# Reading the interface between a minibinder and a cupin protein

The surface covered by the binder was mostly loop, with a few strand residues alongside. It belonged to a cupin type-2 domain-containing protein from Actinoplanes utahensis, and the 67-residue binder faced it with its second and third helices.

Target sequence: MTTSDRCVIVASSAGSYEGKQGHTFLAGISRTTAGSTQLCLHVMELPPATAAKPHLHAGHESAAFIVSGEVDVHHGPGLIHLDRAGPGDFVFIPAGVPHVPVNRSPDTPAIIVLARTDPNEQESVELLDIEIPEPARI

Starting binder sequence: SSAAIEAELEKYPTDELEKMIAATMNRYIELRRMGHGREGPGAEEFRATHETLMALQRVILRHRAAQ

Folding the sequences together gives this model.
Amino acid sequence: MTTSDRCVIVASSAGSYEGKQGHTFLAGISRTTAGSTQLCLHVMELPPATAAKPHLHAGHESAAFIVSGEVDVHHGPGLIHLDRAGPGDFVFIPAGVPHVPVNRSPDTPAIIVLARTDPNEQESVELLDIEIPEPARI
Amino acid sequence: SSAAIEAELEKYPTDELEKMIAATMNRYIELRRMGHGREGPGAEEFRATHETLMALQRVILRHRAAQ
Repeated sequence: MTTSDRCVIVASSAGSYEGKQGHTFLAGISRTTAGSTQLCLHVMELPPATAAKPHLHAGHESAAFIVSGEVDVHHGPGLIHLDRAGPGDFVFIPAGVPHVPVNRSPDTPAIIVLARTDPNEQESVELLDIEIPEPARI
Repeated sequence: SSAAIEAELEKYPTDELEKMIAATMNRYIELRRMGHGREGPGAEEFRATHETLMALQRVILRHRAAQ
């Protein structure tokens, strides 16, 4: 039995964990940390020269905000679309759309705020065995 | 083989290949959700679908790079 008449502050020191998609998450807003029922919000770091794993989220939408660094987003069927997002950009990921963020910077991490319509960030991750395309040079 | 599949796919225009990869991706996801994988029941269709999906990716990207 729960009475939710107060806001919850989740401290930035709450810790970190590795996601199924292969990137690090700082603990943010989730069912576990804040009792959320419909969403999560986390900060994730994608180190230099690092690709996450191709994946999708069935039945859940995601949104990202790029705090710093740049991210190549391969997306769509077969990961055939490529868009670059940089600081201040927003990324919307519809439910069920294959995607993978890739940080192709040799020395700069990407810092990203991620929200999803799932109170547990890891619950809806479906990994895909799909090759990530290499972008054309220059 | 992947090379034979790619050679056939090269004959199609890019917009047709994009429709094909969308349908193939949908089938691949469906097979995974049915519990099929590279081994066991349904493996023949799973491997063929995955092989076709990757061939389509490579051909489409080659067509775009040539434009």

All structures and binding effects described here were inferred by computation, not observed in experiments. Each variant was built from, and compared with, the best design so far, called the incumbent. Substitutions always refer to the binder.

## Contacts on both helices

The first variant, Glu18Leu, replaced a helix 2 residue that only grazed the target's Ile80. Introduced into the binder, it left predicted affinity about the same. Leucine also just brushed Ile80, so the added hydrophobicity probably found little to bury. The starting design remained the incumbent.

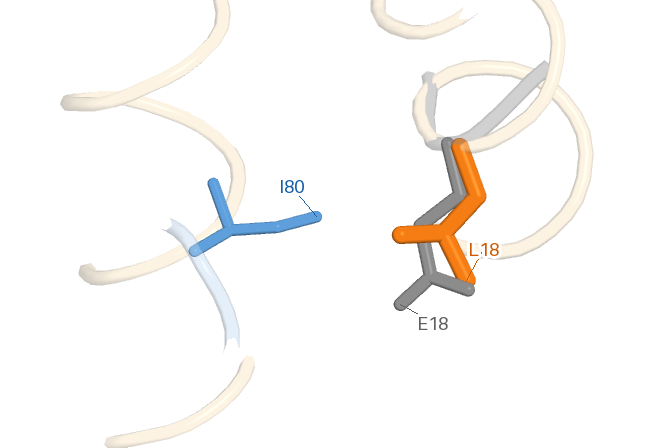
Glu18Leu beside the target's Ile80, with the old side chain in gray, the new one in orange and target residues in blue. These views use one predicted model apiece and draw its polar contacts as dashes; the description keeps to bonds found in a majority of the models.

Leu53His changed a helix 3 leucine that rested against the target's Ile130. It made the binder bind far worse in the prediction and was dropped. Histidine instead packed on the target's Gly78 and hydrogen-bonded to its backbone, while the binder's Met25 lost Leu128 and Ile130. One polar bond apparently could not replace that hydrophobic cluster.

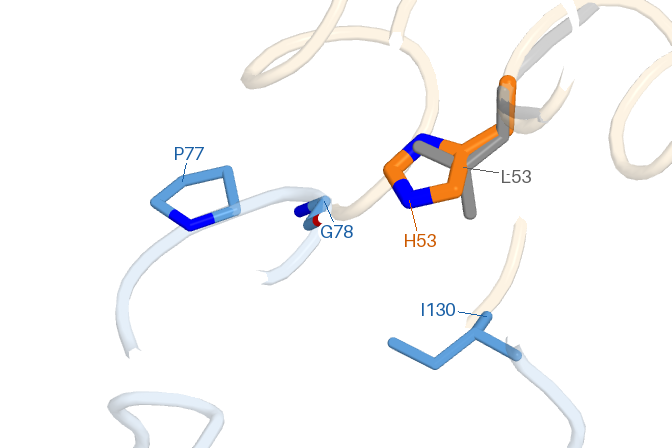
Leu53His with the target's Pro77, Gly78 and Ile130.

Ala22Ile and Arg32Ile came together on helix 2. The alanine had touched the target's Pro77, while the arginine had packed on Leu128 and bonded to the Leu127 backbone. Modeling suggested that the binder roughly retained its affinity, and the incumbent stayed. Ile22 still met Pro77, but Ile32 hardly reached Leu128. The arginine's bond may have been dispensable here, or the two effects may have canceled.

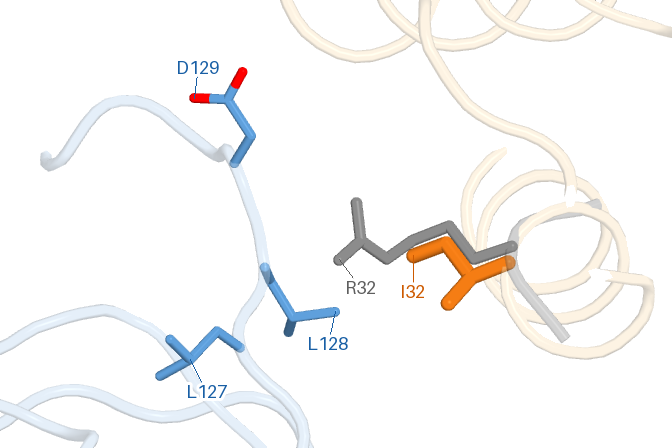
Arg32Ile with the target's Leu127, Leu128 and Asp129.

## Helix 3 and the target's Glu131

Met54Tyr altered a residue lying across the target's Ile130 and Glu131. Following this substitution, the binder was expected to bind far less tightly, and methionine stayed. Tyrosine kept both contacts and bonded to the Asp129 backbone, but the binder's Gln57 lost its packing on Pro133. The rigid ring may have fitted less well than a flexible chain.

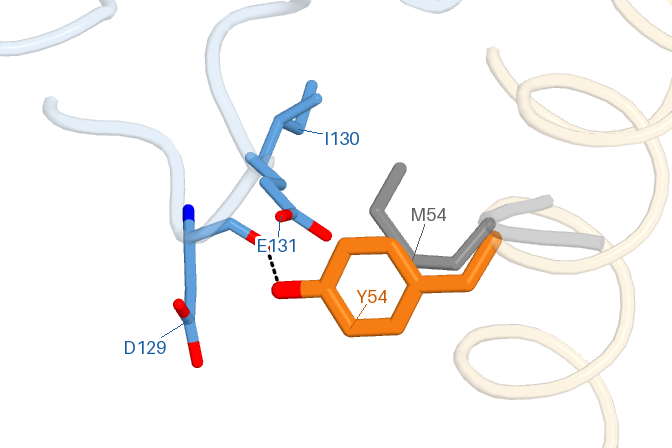
Met54Tyr with the target's Asp129, Ile130 and Glu131.

Arg58Glu reversed the charge of a residue salt-bridged to the target's Glu131. It was predicted to be essentially affinity-neutral and was not adopted. The glutamate paired with the target's Arg137 instead, and the binder's Leu61 gained Arg137 and Ile138. With partners of both signs nearby, one salt bridge seemingly stood in for another.

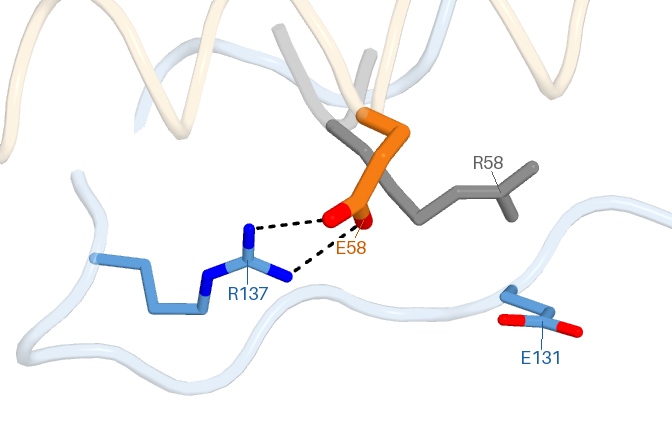
Arg58Glu with the target's Glu131 and Arg137.

## Polar contacts with the target's backbone

Tyr28Gln replaced a helix 2 tyrosine hydrogen-bonded to the backbone of the target's Asp129. The substitution gave an improved predicted affinity, and this variant became the incumbent. Glutamine preserved the bond and also packed on Asp129. The binder's Glu18, Met25 and Ile29 gained contacts, although Ile21 lost Pro77. A slimmer side chain plausibly let the helix settle more closely.

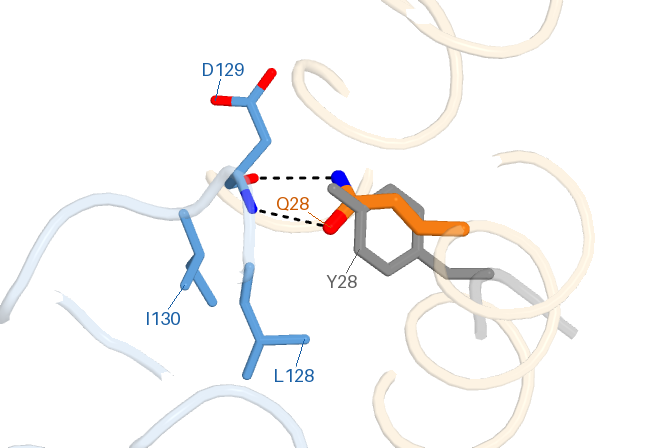
Tyr28Gln with the target's Leu128, Asp129 and Ile130.

Met54Leu and Gln57Arg were made together on helix 3. The methionine had covered the target's Ile130 and Glu131, and the glutamine had bonded to the backbones of Gly78 and Glu131 while touching Pro133. The pair made predicted binding far worse and was discarded. No reliable bound arrangement emerged, so neither the new contacts nor each substitution's share could be judged.

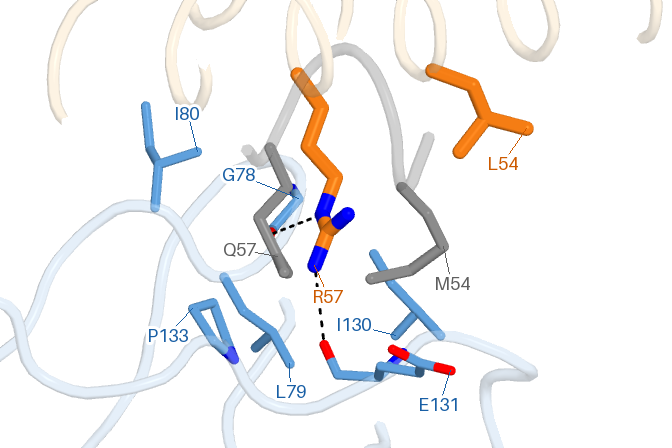
Gln57Arg and Met54Leu with the target's Gly78, Leu79, Ile80, Ile130, Glu131 and Pro133.

The next variant combined Gln57Leu, at that same glutamine, with Arg33His, which replaced a helix 2 arginine salt-bridged to the target's Glu126. Modeling suggested a large loss of affinity, and the incumbent stood. Again the binder could not be placed with confidence. A leucine side chain cannot hydrogen-bond, and histidine is short and mostly uncharged, so either could have contributed.

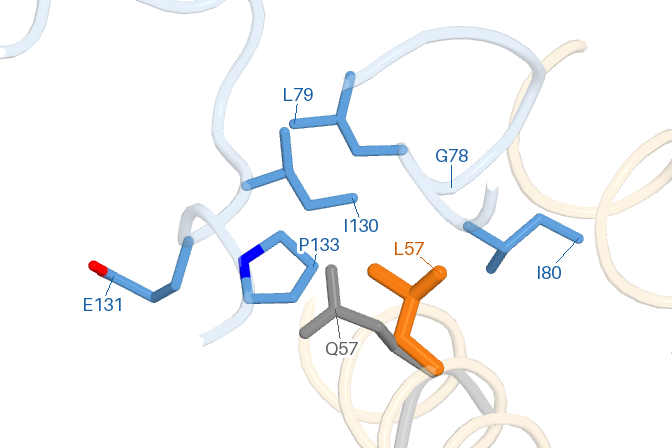
Gln57Leu, with the variant laid onto the earlier design's pose, near the target's Gly78, Leu79, Ile80, Ile130, Glu131 and Pro133.

## Helix 2 beside the loop from Pro77 to Ile80

Ile21Ala shortened a side chain that sat against the target's Gly78. Following this change, the binder was predicted to bind far less tightly, so isoleucine was kept. Alanine touched Pro77 instead, and the binder's Met25 also lost Gly78. A methyl group was probably too small to fill the space against this loop.

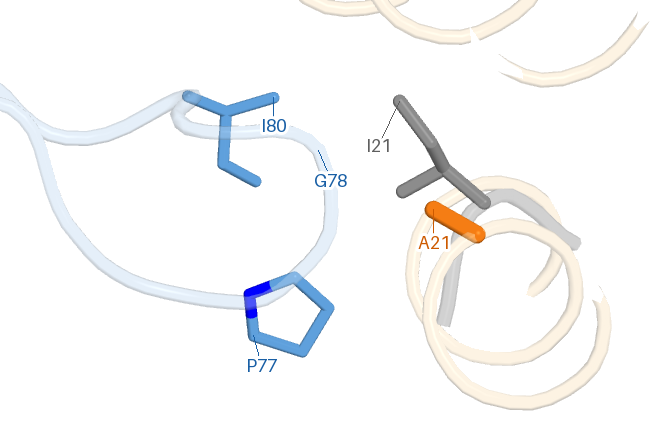
Ile21Ala with the target's Pro77, Gly78 and Ile80.

Ala22Asp changed the neighboring residue, which touched the target's Pro77. It was computed to be affinity-enhancing and was carried forward in a new incumbent. Aspartate still touched Pro77, while the binder's Met25 lost Gly78 and Ile130, and His50 lost its bond to the Asp129 backbone. These contacts did not explain the gain.

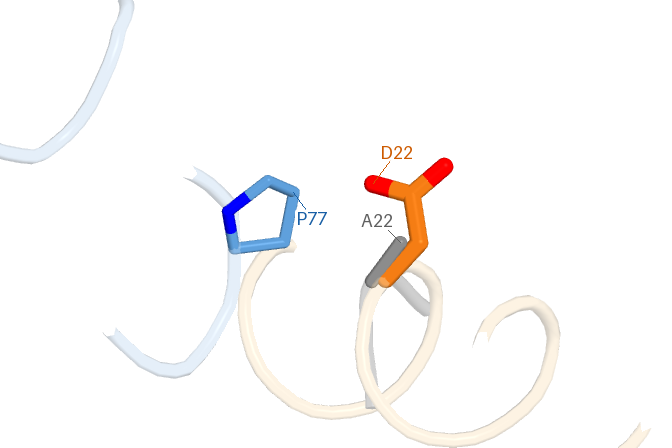
Ala22Asp beside the target's Pro77.

Glu18Met and Arg33Pro replaced, respectively, the residue skimming the target's Ile80 and the partner of its Glu126. Together they severely compromised predicted affinity, and neither was kept. Met18 packed on Ile80, but Pro33 made no lasting contact. The binder's Arg38 also lost a salt bridge to Asp129, though His50 gained bonds there. Proline was the likelier cause, since it removed the charge and tends to disrupt helices, but it was not tested alone.

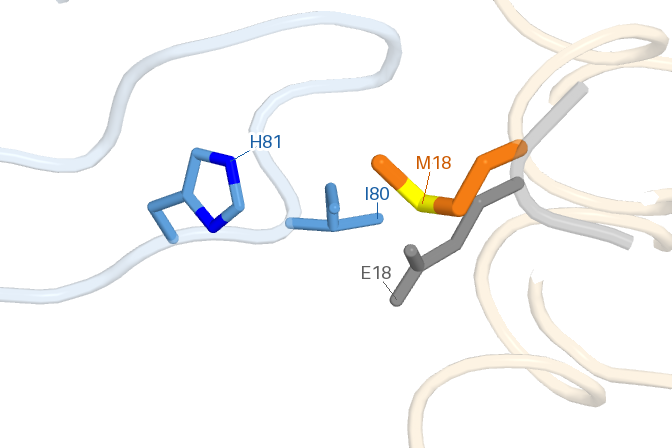
Glu18Met with the target's Ile80 and His81.

## The stretch from Glu126 to Glu131

Thr49Val and His50Tyr changed adjacent helix 3 residues. The threonine had no persistent target contact, and the histidine lay against the target's Asp129. The pair made the binder bind better in the model, and both entered the incumbent. Val49 also stayed clear of the target, while Tyr50 kept the Asp129 contact and hydrogen-bonded to Glu131. Tyrosine's longer reach may have helped, but an indirect effect of valine could not be excluded.

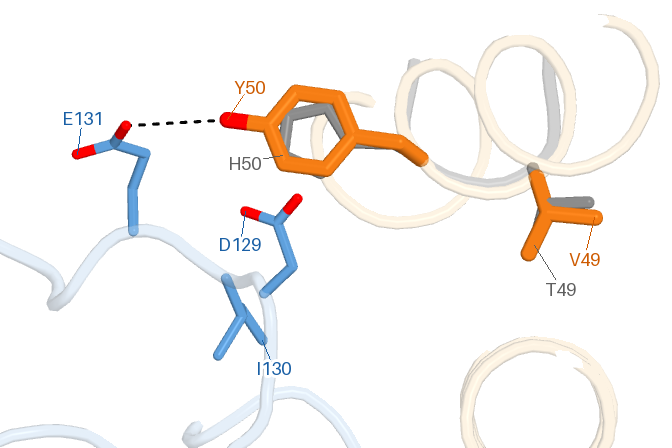
His50Tyr and Thr49Val with the target's Asp129, Ile130 and Glu131.

Arg33Leu changed only the arginine paired with the target's Glu126. Modeling suggested that the binder lost much of its affinity, and the variant was set aside. Leucine scarcely reached Glu126 and could not complement its charge. This result pointed to the salt bridge as important, in agreement with the histidine and proline variants.

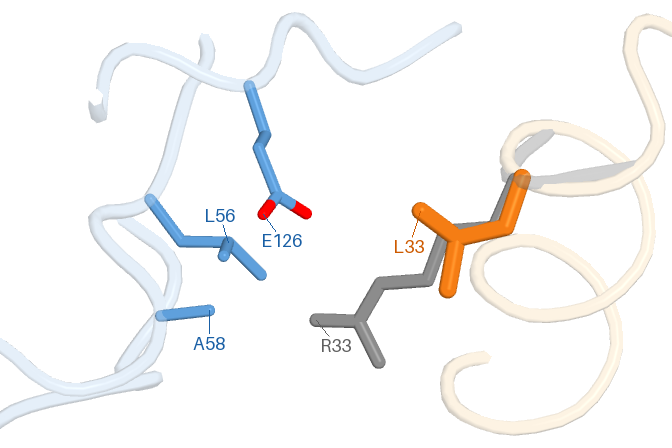
Arg33Leu with the target's Leu56, Ala58 and Glu126.

Arg32Phe replaced the arginine that bonded to the target's Leu127 backbone and packed on Leu127 and Leu128. Following it, the binder was expected to bind far less tightly, so arginine stayed. Phenylalanine lost Leu127 and lay against Leu128 and Asp129. Because isoleucine had been tolerated in an earlier pair, the missing bond was an incomplete explanation. A bulky nonpolar ring beside the charged Asp129 may also have been costly.

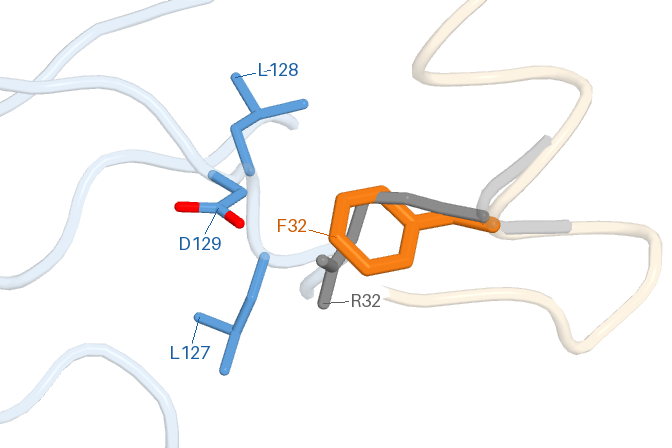
Arg32Phe with the target's Leu127, Leu128 and Asp129.

Gln28Asn and Arg38Lys altered two partners of the target's Asp129: the glutamine bonded to its backbone, and a loop arginine salt-bridged to its side chain. The pair was predicted to be strongly affinity-reducing and was rejected. Asn28 made no stable contact and Lys38 only grazed Asp129, while the binder's Arg32 lost Leu127 and Phe46 lost Asp129. Both replacements were chemically conservative but shorter, suggesting that reach mattered at one or both positions.

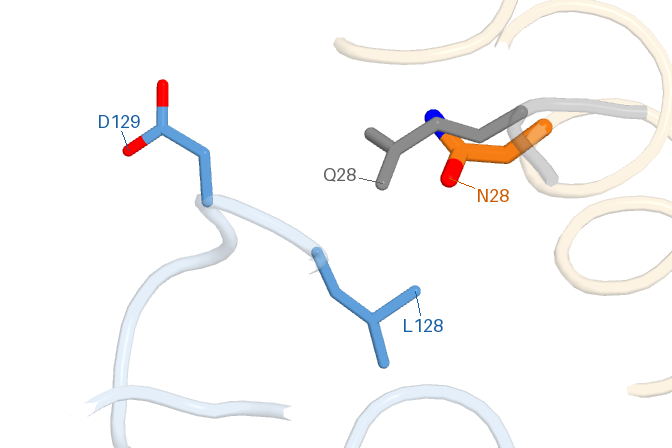
Gln28Asn with the target's Leu128 and Asp129.

## The two helices around Ile80

Ile21Pro and Ile60Met replaced a helix 2 residue touching the target's Gly78 and Ile80 and a helix 3 residue touching Ile80. Introduced together, they gave a much lower predicted affinity, and the incumbent was unchanged. Met60 kept Ile80, whereas Pro21 met only Pro77, as alanine had. Lost bulk and helix strain at position 21 were plausible causes, although methionine's contribution was not isolated.

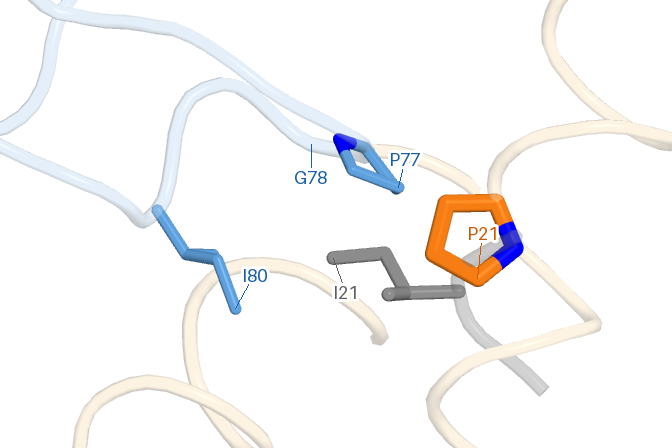
Ile21Pro with the target's Pro77, Gly78 and Ile80.

## The interface as a whole

The best design carried Ala22Asp, Tyr28Gln, Thr49Val and His50Tyr. It was predicted to bind far better than the starting design, with a confidently modeled interface.

Final binder sequence: SSAAIEAELEKYPTDELEKMIDATMNRQIELRRMGHGREGPGAEEFRAVYETLMALQRVILRHRAAQ

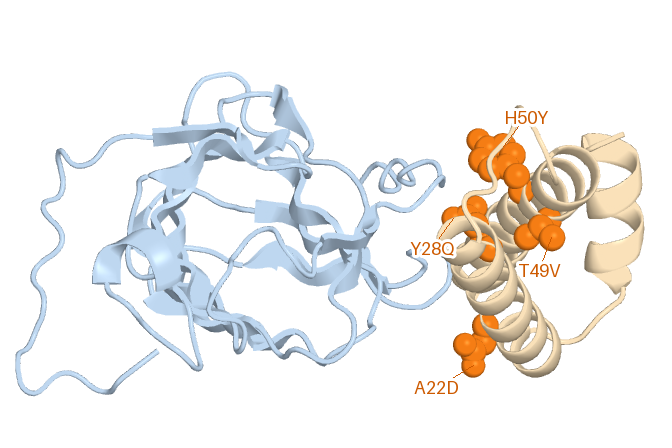
The whole final complex, with the target in pale blue, the binder in pale orange and side chains that differ from the start as orange spheres.

The predictions favored a hydrophobic center, with the binder's Ile21 against the target's Gly78 and Ile80, and Leu53 and Met54 against Ile130. Met25, Ile60 and Leu61 extended this packing but were never changed alone.

Around that center, they favored polar side chains with enough reach, most clearly Arg33 for the target's Glu126 and Gln28 for its Asp129 backbone. Paired substitutions gave less direct support to Arg38 at Asp129, Tyr50 (with Val49) at Glu131, and Gln57 bridging the Gly78 and Glu131 backbones. Aspartate was preferred to alanine at position 22 for unclear reasons, while positions 18 and 58 tolerated the single changes tried.

The predictions argued against shrinking Ile21, removing the charge at position 33, or placing histidine at 53, tyrosine at 54 or phenylalanine at 32. Both variants with proline in helix 2 also fared poorly.